Mutations in a minibinder against an EamA domain-containing protein

The target is an EamA domain-containing protein from leotiomyceta; the sequence used here may be a single domain of it. The site is a largely hydrophobic, helical surface with scattered polar groups and a few loop residues.

Target sequence: MVSPVQITITAFGVSAFVSGVSTLINPSYTLEFLNLPLAALPSVRGNALAAIGMGIYYSLAAYQNNTAFFAASVPMRLLSASIFWVQGWQVASIWEGTGSIATGLALLWQLRLEKNKNE

Starting binder sequence: SLPALKKALKAHKALDDFFMKSLKDVLEYVEEEKKKTKAAGDGEDAKKKIENIEDVKEQAKKLKVFFLVFHFEMVMAMTYVLLNA

The predicted pose of the binder on its target:
């Protein structure tokens, strides 16, 4: 049975994967958007590969029902959101922050259900 | 498993080294273009080019941070996945 926690992590993993693949398909758009020269093409492709890898491993962690990762991801992604906000990447900050909060709430909900079942 | 994790970490170090080398090349390109622009003259066109060059430098620094965050999140997830397997 797929839990709400697994759904929140899988959704993030899929979105990261799609974002990375999109950048690999059209890296020139990313360069233009960021006002970077053609010399930055390998760096943009490297960043896209990191996003794809992140998407794959998040999805695998969800498949494993890796609760330790789910719990660790909440403070990790909140830190990422703070960093992105300071950098001016507001869309990325909201993406990380909203996803982390959703995962945290889903995890707390799951823990409450398990406690009630044991009583 | 630990052997799989060690192998994967070695590959991720290679990706990190590749990214950082490419970014260093971008910053060197930026400085060379700035030098060429100053040597060519002091006109308003030269001033505009210098402003754009500085913006490119700032964007490259932001890309570095973006990569580091993504790479760290990936390594964290990978560690949990591979140690659980």
């Amino acid at each position: 049975m797929v839990s709400p926690v697994q759904i929140t992590i899988t959704a993030f993993g899929v979105s990261a994967f799609v974002s990375g693949v999109s950048t690999l398909i059209n890296p020139s758009y990313t360069l233009e958007f960021l006002n970077l020269p053609l010399a930055a093409l390998p760096s943009v492709r490297g960043n896209a590969l990191a996003a794809i890898g992140m998407g794959i491993y998040y999805s695998l962690a969800a498949y494993q029902n890796n609760t330790a990762f789910f719990a660790a991801s909440v403070p990790m992604r909140l830190l990422s959101a703070s960093i992105f906000w300071v950098q001016g990447w507001q869309v990325a900050s909201i993406w990380e922050g909203t996803g982390s909060i959703a995962t945290g709430l889903a995890l707390l909900w799951q823990l409450r259900l398990e406690k009630n079942k044991n009583e | 498993s630990l052997p799989a994790l060690k192998k994967a970490l070695k590959a991720h170090k290679a990706l990190d080294d590749f990214f950082m080398k490419s970014l260093k090349d971008v910053l060197e390109y930026v400085e060379e273009e700035k030098k060429k622009t100053k040597a060519a003259g002091d006109g308003e066109d030269a001033k505009k080019k210098i402003e754009n060059i500085e913006d490119v430098k700032e964007q490259a620094k932001k890309l570095k941070v973006f990569f580091l965050v993504f790479h760290f999140e990936m390594v964290m997830a990978m560690t949990y996945v591979l140690l659980n397997a």

The binder has 85 residues and meets the site with two helices. Helix 1 lies against the target between P37 and S43, while helix 2 covers a wider area that includes target N35, M54, Y57, F84 and W89. All structures and binding outcomes here are computed, not measured. Each mutant is made from the best binder so far, called the baseline, and compared with it.

The M74L mutant's affinity is estimated to be close to that of the starting design, which remains the baseline. In helix 2, leucine keeps methionine's packing against target G53 and M54 but no longer reaches A50. The shorter hydrophobic side chain seems an adequate substitute.

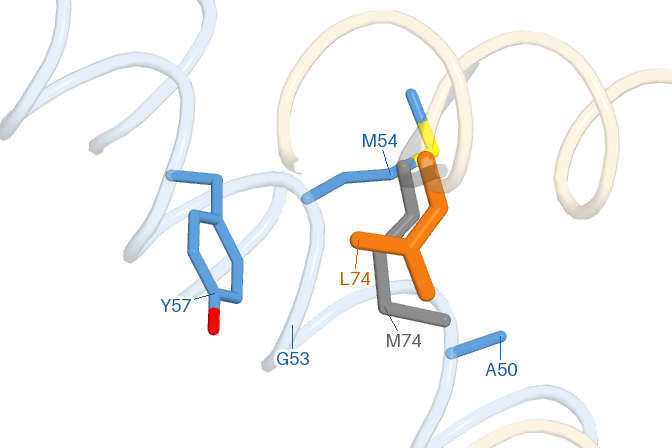
M74L beside target A50, G53, M54 and Y57, with the old side chain gray, the new one orange and target residues blue. Here and below, any dashes link polar atoms that lie close in one sampled model; the discussion ignores those that don't recur across predictions.

Taken together, V30L and F66M appear to favor binding in the prediction, and both enter the baseline. Position 30 in helix 1 has no steady target contact before or after. In helix 2, methionine 66 stays against target F84 and W89 and trades A92 for N47, while binder L15 and F18 gain packing around target G46. A flexible side chain may fit better beside the target's rings, but neither mutation is tested alone.

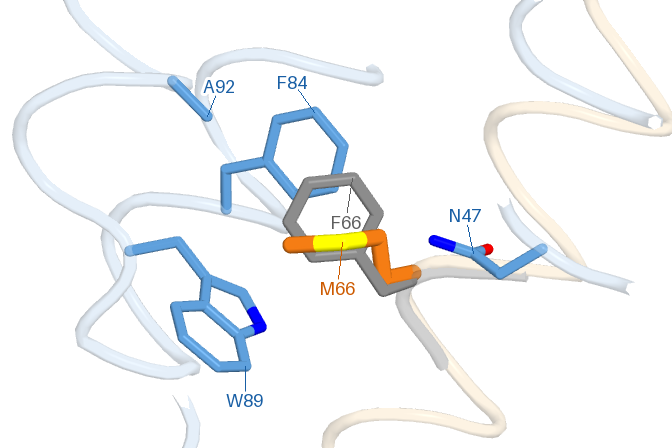
F66M with target N47, F84, W89 and A92.

Assessed for binding, the Y29K/F67W mutant is predicted to hold the target far less strongly than the baseline. In helix 1, lysine only grazes target A39, where tyrosine packed. In helix 2, tryptophan still covers target G46, N47 and A50, but the backbone hydrogen bond to N47 goes, as does packing by binder L15 and F19 on this patch. The larger ring may crowd its neighbors, though either mutation could carry the cost.

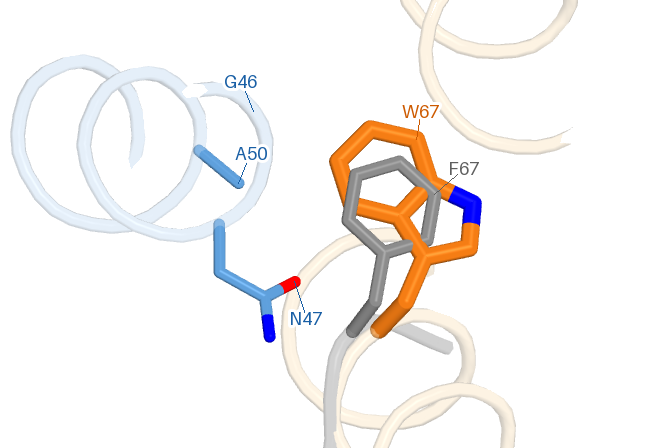
F67W with target G46, N47 and A50.

The short version for S22V: much worse binding is expected. This helix 1 serine rests against target P42 and S43 and hydrogen-bonds to both the backbone and side chain of S43. Valine keeps only the P42 contact, and binder L15 and F18 also lose packing. The small hydroxyl side chain probably helps seat helix 1 in a way that a branched, nonpolar one cannot.

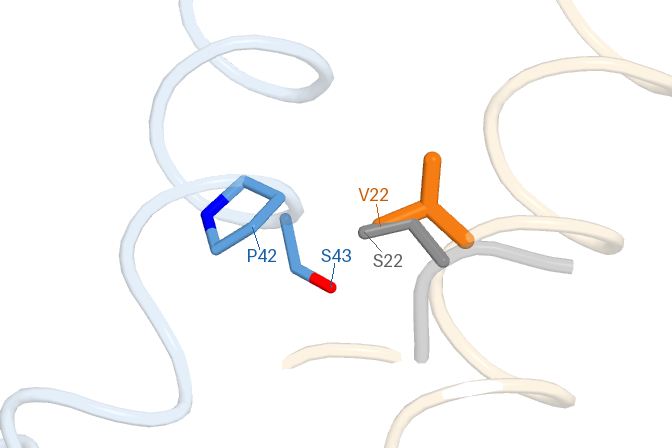
S22V with target P42 and S43.

On this prediction, V56Q would make binding stronger, and it joins the baseline. Valine in helix 2 touches only target P37, whereas glutamine also reaches N35. Binder Y29 and L30 now settle against target P37, and binder N52 hydrogen-bonds to target N35. A longer polar side chain seems to suit this partly polar loop.

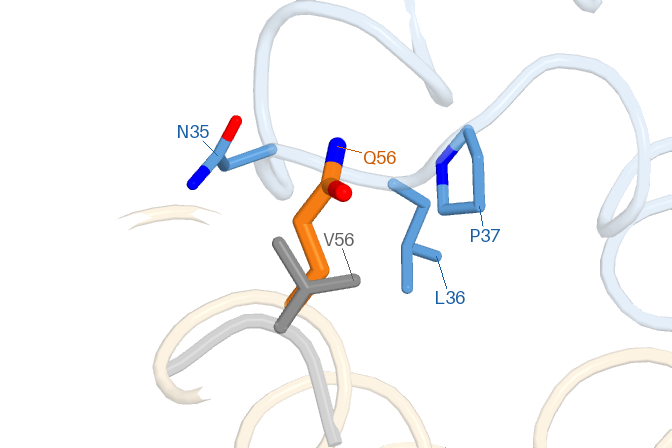
V56Q with target N35, L36 and P37.

The F18Y/F67I mutant's affinity is estimated to be far lower than the baseline's. In helix 1, phenylalanine 18 lies against target P42 and G46, but tyrosine only brushes P42. Isoleucine 67 gives up target G46, A50 and the backbone hydrogen bond to N47, touching just S43 and N47. Flat rings plausibly suit the shallow surface around a glycine, though the two effects cannot be separated.

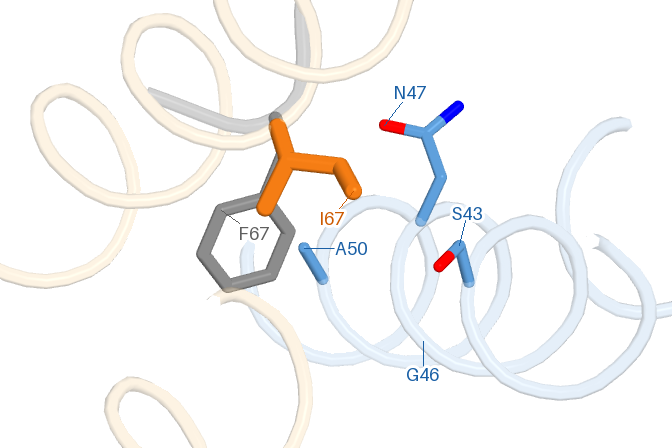
F67I with target S43, G46, N47 and A50.

As a pair, K62R and F70L appear binding-neutral in the model and are not kept. Both are in helix 2. Arginine retains lysine's contacts with target Q87 and W89 and adds hydrogen bonds to G88 and W89. Leucine keeps target A51 and M54 but loses the ring's reach to N47, A50, F84 and W95. A polar gain may offset a packing loss, or neither may matter much.

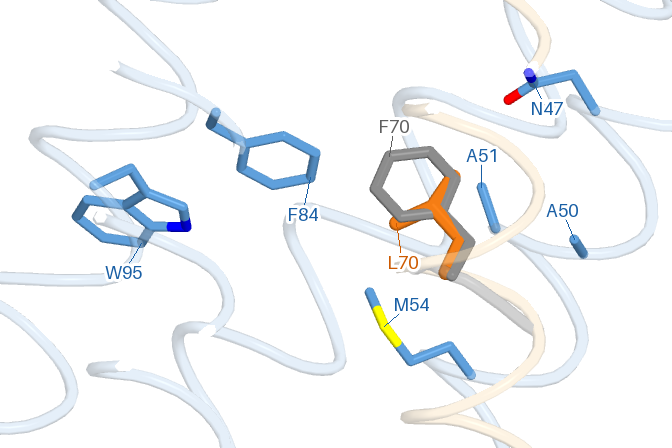
F70L with target N47, A50, A51, M54, F84 and W95.

When Q56T is assessed, it is predicted to bind less strongly than the baseline. Threonine touches target P37 but falls short of N35, and the hydrogen bonds from binder N52 and D55 to that asparagine disappear. Threonine is shaped like the earlier valine, which suggests that this position needs reach and that polarity alone is insufficient.

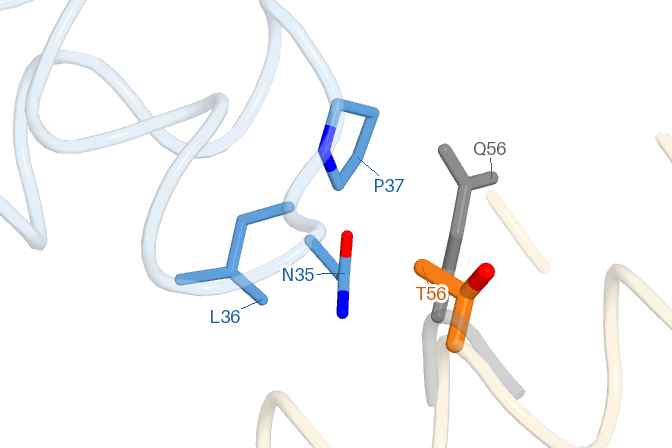
Q56T with target N35, L36 and P37.

In short, the prediction for F19Q is no change, so the baseline stands. Like phenylalanine, glutamine in helix 1 lies against target S43 and G46, and it adds hydrogen bonds to the S43 backbone and to N47. Binder L15 and S22 lose some packing. That loss, and the cost of taking an amide out of water, may cancel the new bonds.

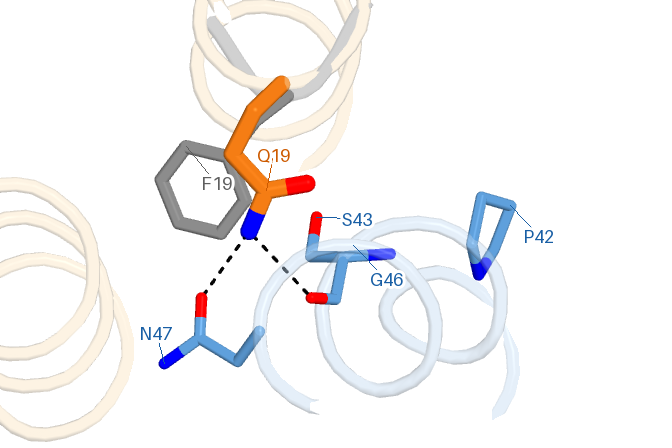
F19Q with target P42, S43, G46 and N47.

As modelled, H71F with N84K would leave binding no different, and neither is carried forward. In helix 2, position 71 only skims target A50 with either ring. Near the binder's end, lysine 84 keeps asparagine's contact with target Q64, adds N66, and hydrogen-bonds to the backbone of Q64 and N65. Water may compete well for such peripheral bonds.

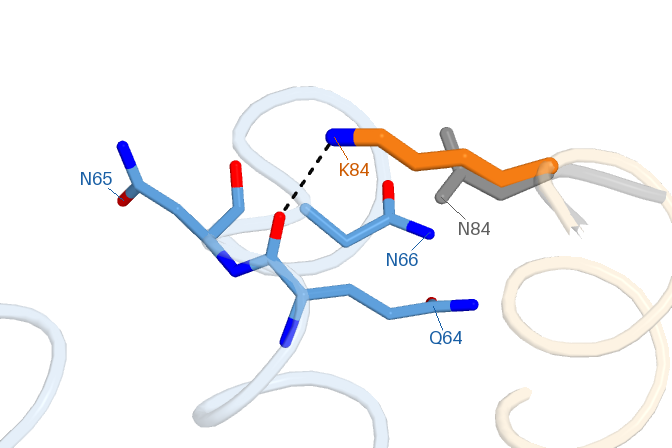
N84K with target Q64, N65 and N66.

The estimated affinity of L23Y/M78L is close to that of the baseline, which stays in place. In helix 1, tyrosine 23 loses leucine's backbone hydrogen bond to target S43. In helix 2, leucine 78 rests on target Y57 as methionine does. Binder H12 gains contact with that tyrosine while binder V81 loses it, so the changes may balance.

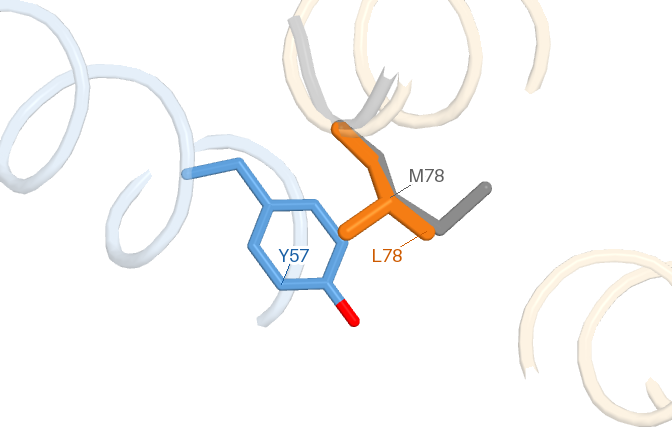
M78L with target Y57.

Taken together, Y29L and M78I appear to disfavor binding in the prediction. Leucine 29 loses tyrosine's packing on target P37 and scarcely reaches A39, while isoleucine 78 still meets target Y57. The missing ring against proline is the more visible explanation, but isoleucine, which suits helices less well than methionine, could contribute.

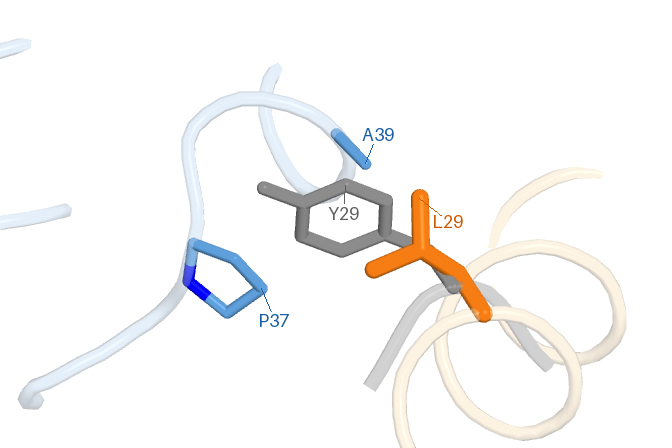
Y29L with target P37 and A39.

Assessed against the target, the M78S mutant is predicted to bind more strongly than the baseline and replaces it. Serine touches target Y57 just as methionine does, and no contacts change elsewhere, so the contacts do not explain the gain. One possibility is that a small side chain leaves more room for the tyrosine ring.

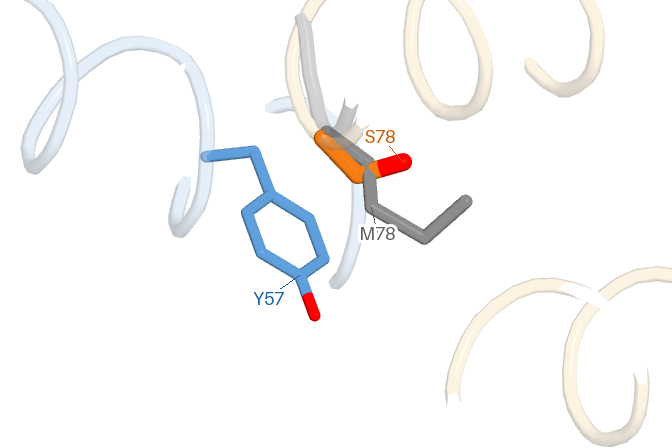
M78S with target Y57.

The short version for N52S with Q59Y: no change in binding is expected, and neither is kept. Both sit in helix 2. Serine 52 drops the hydrogen bond to target N35, while tyrosine 59 lies against target L34 and N35 in place of glutamine's contact with L36. Either the new packing compensates or the bond contributes little.

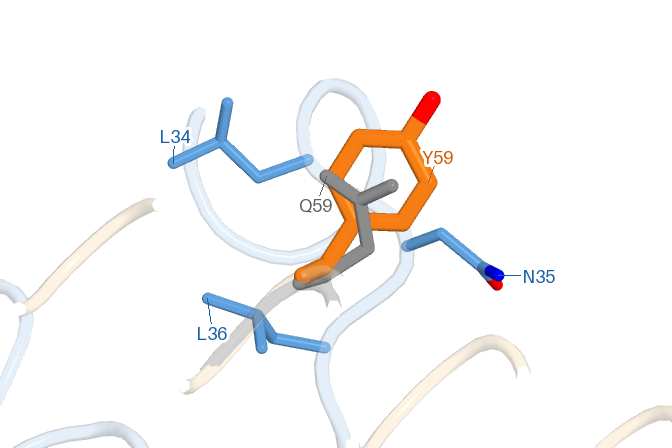
Q59Y with target L34, N35 and L36.

On this prediction, H71V with Y80F would make no difference to binding, leaving the baseline as it is. Valine 71, like histidine, hardly meets target A50. In helix 2, phenylalanine 80 preserves the packing on target A68, F69 and A72 and the backbone hydrogen bond to N66. The tyrosine hydroxyl therefore looks dispensable.

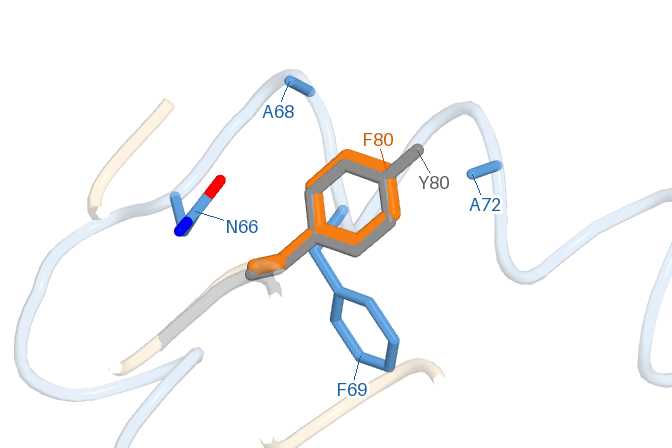
Y80F with target N66, A68, F69 and A72.

The E73S mutant's affinity is estimated to be near the baseline's, and glutamate stays. Serine in helix 2 still touches target M54 and Y58, but loses target M76 and the hydrogen bonds to Y58 and S80. It also removes a negative charge close to target E96. Relief of that repulsion may make up for the lost contacts.

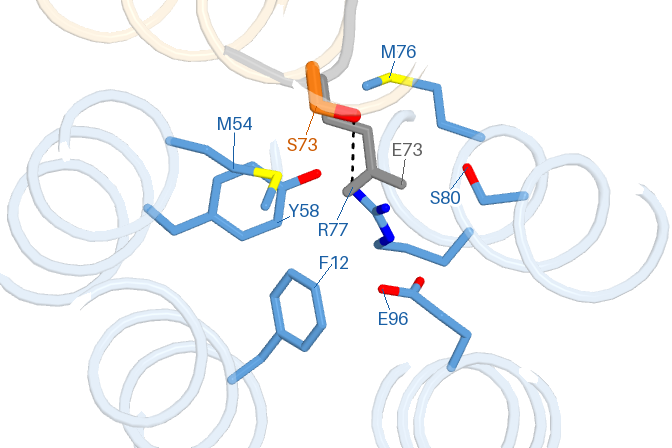
E73S with target residues including M54, Y58, M76, S80 and E96.

Taken on its own, L15F appears binding-neutral in the model and is not retained. In helix 1, phenylalanine covers target G46, L49 and A50, as leucine does. Binder F18 loses its packing on target P42 and G46, so the larger side chain seems to fit at some expense to its neighbor.

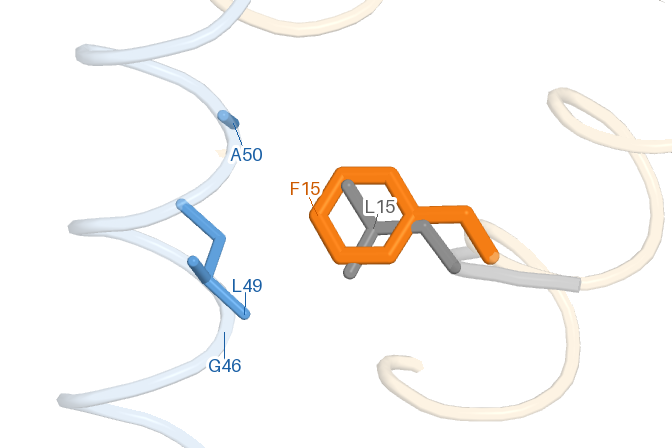
L15F with target G46, L49 and A50.

When L15Y is assessed, its predicted binding is weaker than the baseline's. Tyrosine keeps leucine's packing partners and adds hydrogen bonds to the backbone of target G46 and A50. Binder F18 loses its packing, but phenylalanine 15 has that effect without a penalty. The likelier cause is the hydroxyl, which may cost more to bury than its bonds repay.

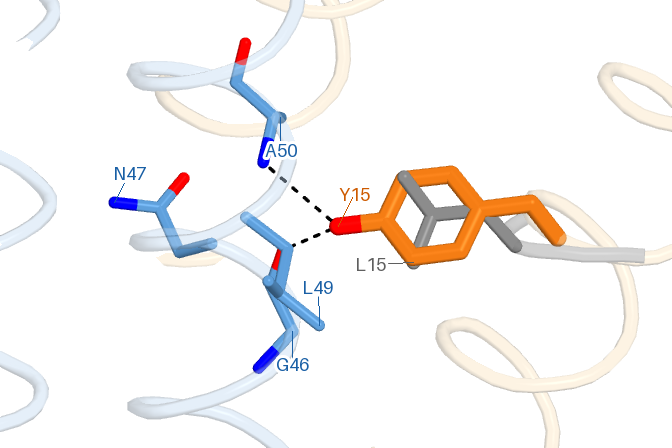
L15Y with target G46, N47, L49 and A50.

In brief, N52V with A60G is predicted to leave binding unchanged, and the baseline holds. Valine 52 cannot make asparagine's hydrogen bond to target N35, and position 60 in helix 2 only grazes target L36 either way. Binder Y29 and Q56 each lose some contact with the same loop, which seems to tolerate a little loosening.

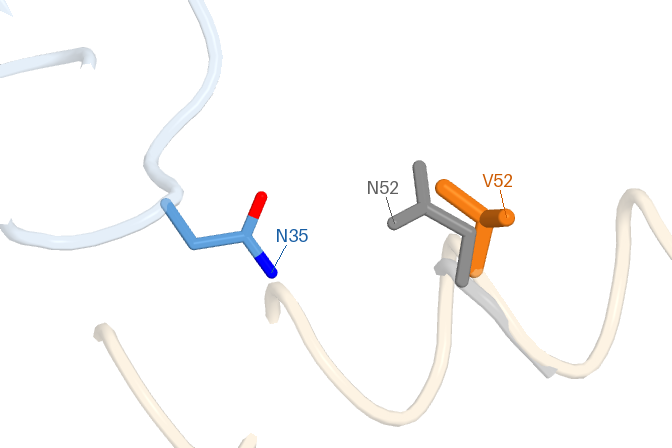
N52V with target N35.

The best design carries V30L, V56Q, F66M and M78S. It is predicted to bind far better than the start, and its interface is modelled with confidence.

Final binder sequence: SLPALKKALKAHKALDDFFMKSLKDVLEYLEEEKKKTKAAGDGEDAKKKIENIEDQKEQAKKLKVMFLVFHFEMVMASTYVLLNA

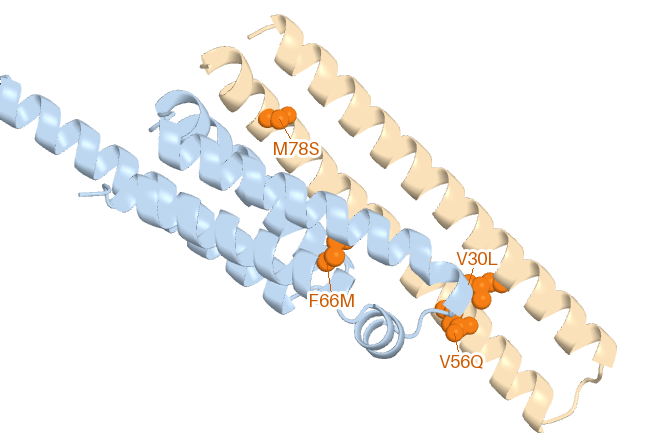
The final complex, with the target pale blue, the binder pale orange and the side chains that differ from the start as orange spheres.

The predictions favor a binder that fits closely over the target's helical surface from P42 to A50. Binder S22 supplies a small hydrogen-bonding side chain for target S43, and L15, F18 and F67 supply nonpolar cover, with phenylalanine also accepted at 15. At the target's N35 to P37 loop, they favor the long, polar glutamine at binder position 56 and probably a ring at 29. Serine does best at 78, opposite target Y57, and binder L30 and M66 are supported as a pair.

Binder V69, F70, M74, A77, Y80 and V81 extend the hydrophobic face along helix 2. Of these, 70, 74 and 80 tolerate the nonpolar replacements tried, and the rest are untested.

The predictions argue against valine at binder position 22, tyrosine at 15 and short, branched residues at 56. Replacing binder F18, Y29 or F67 also looks risky, though that evidence comes from double mutants. Extra hydrogen bonds from positions 15, 19, 62 and 84 bring no predicted gain in the mutants that make them, so a side chain's fit appears to be a better guide here than the bonds it could add.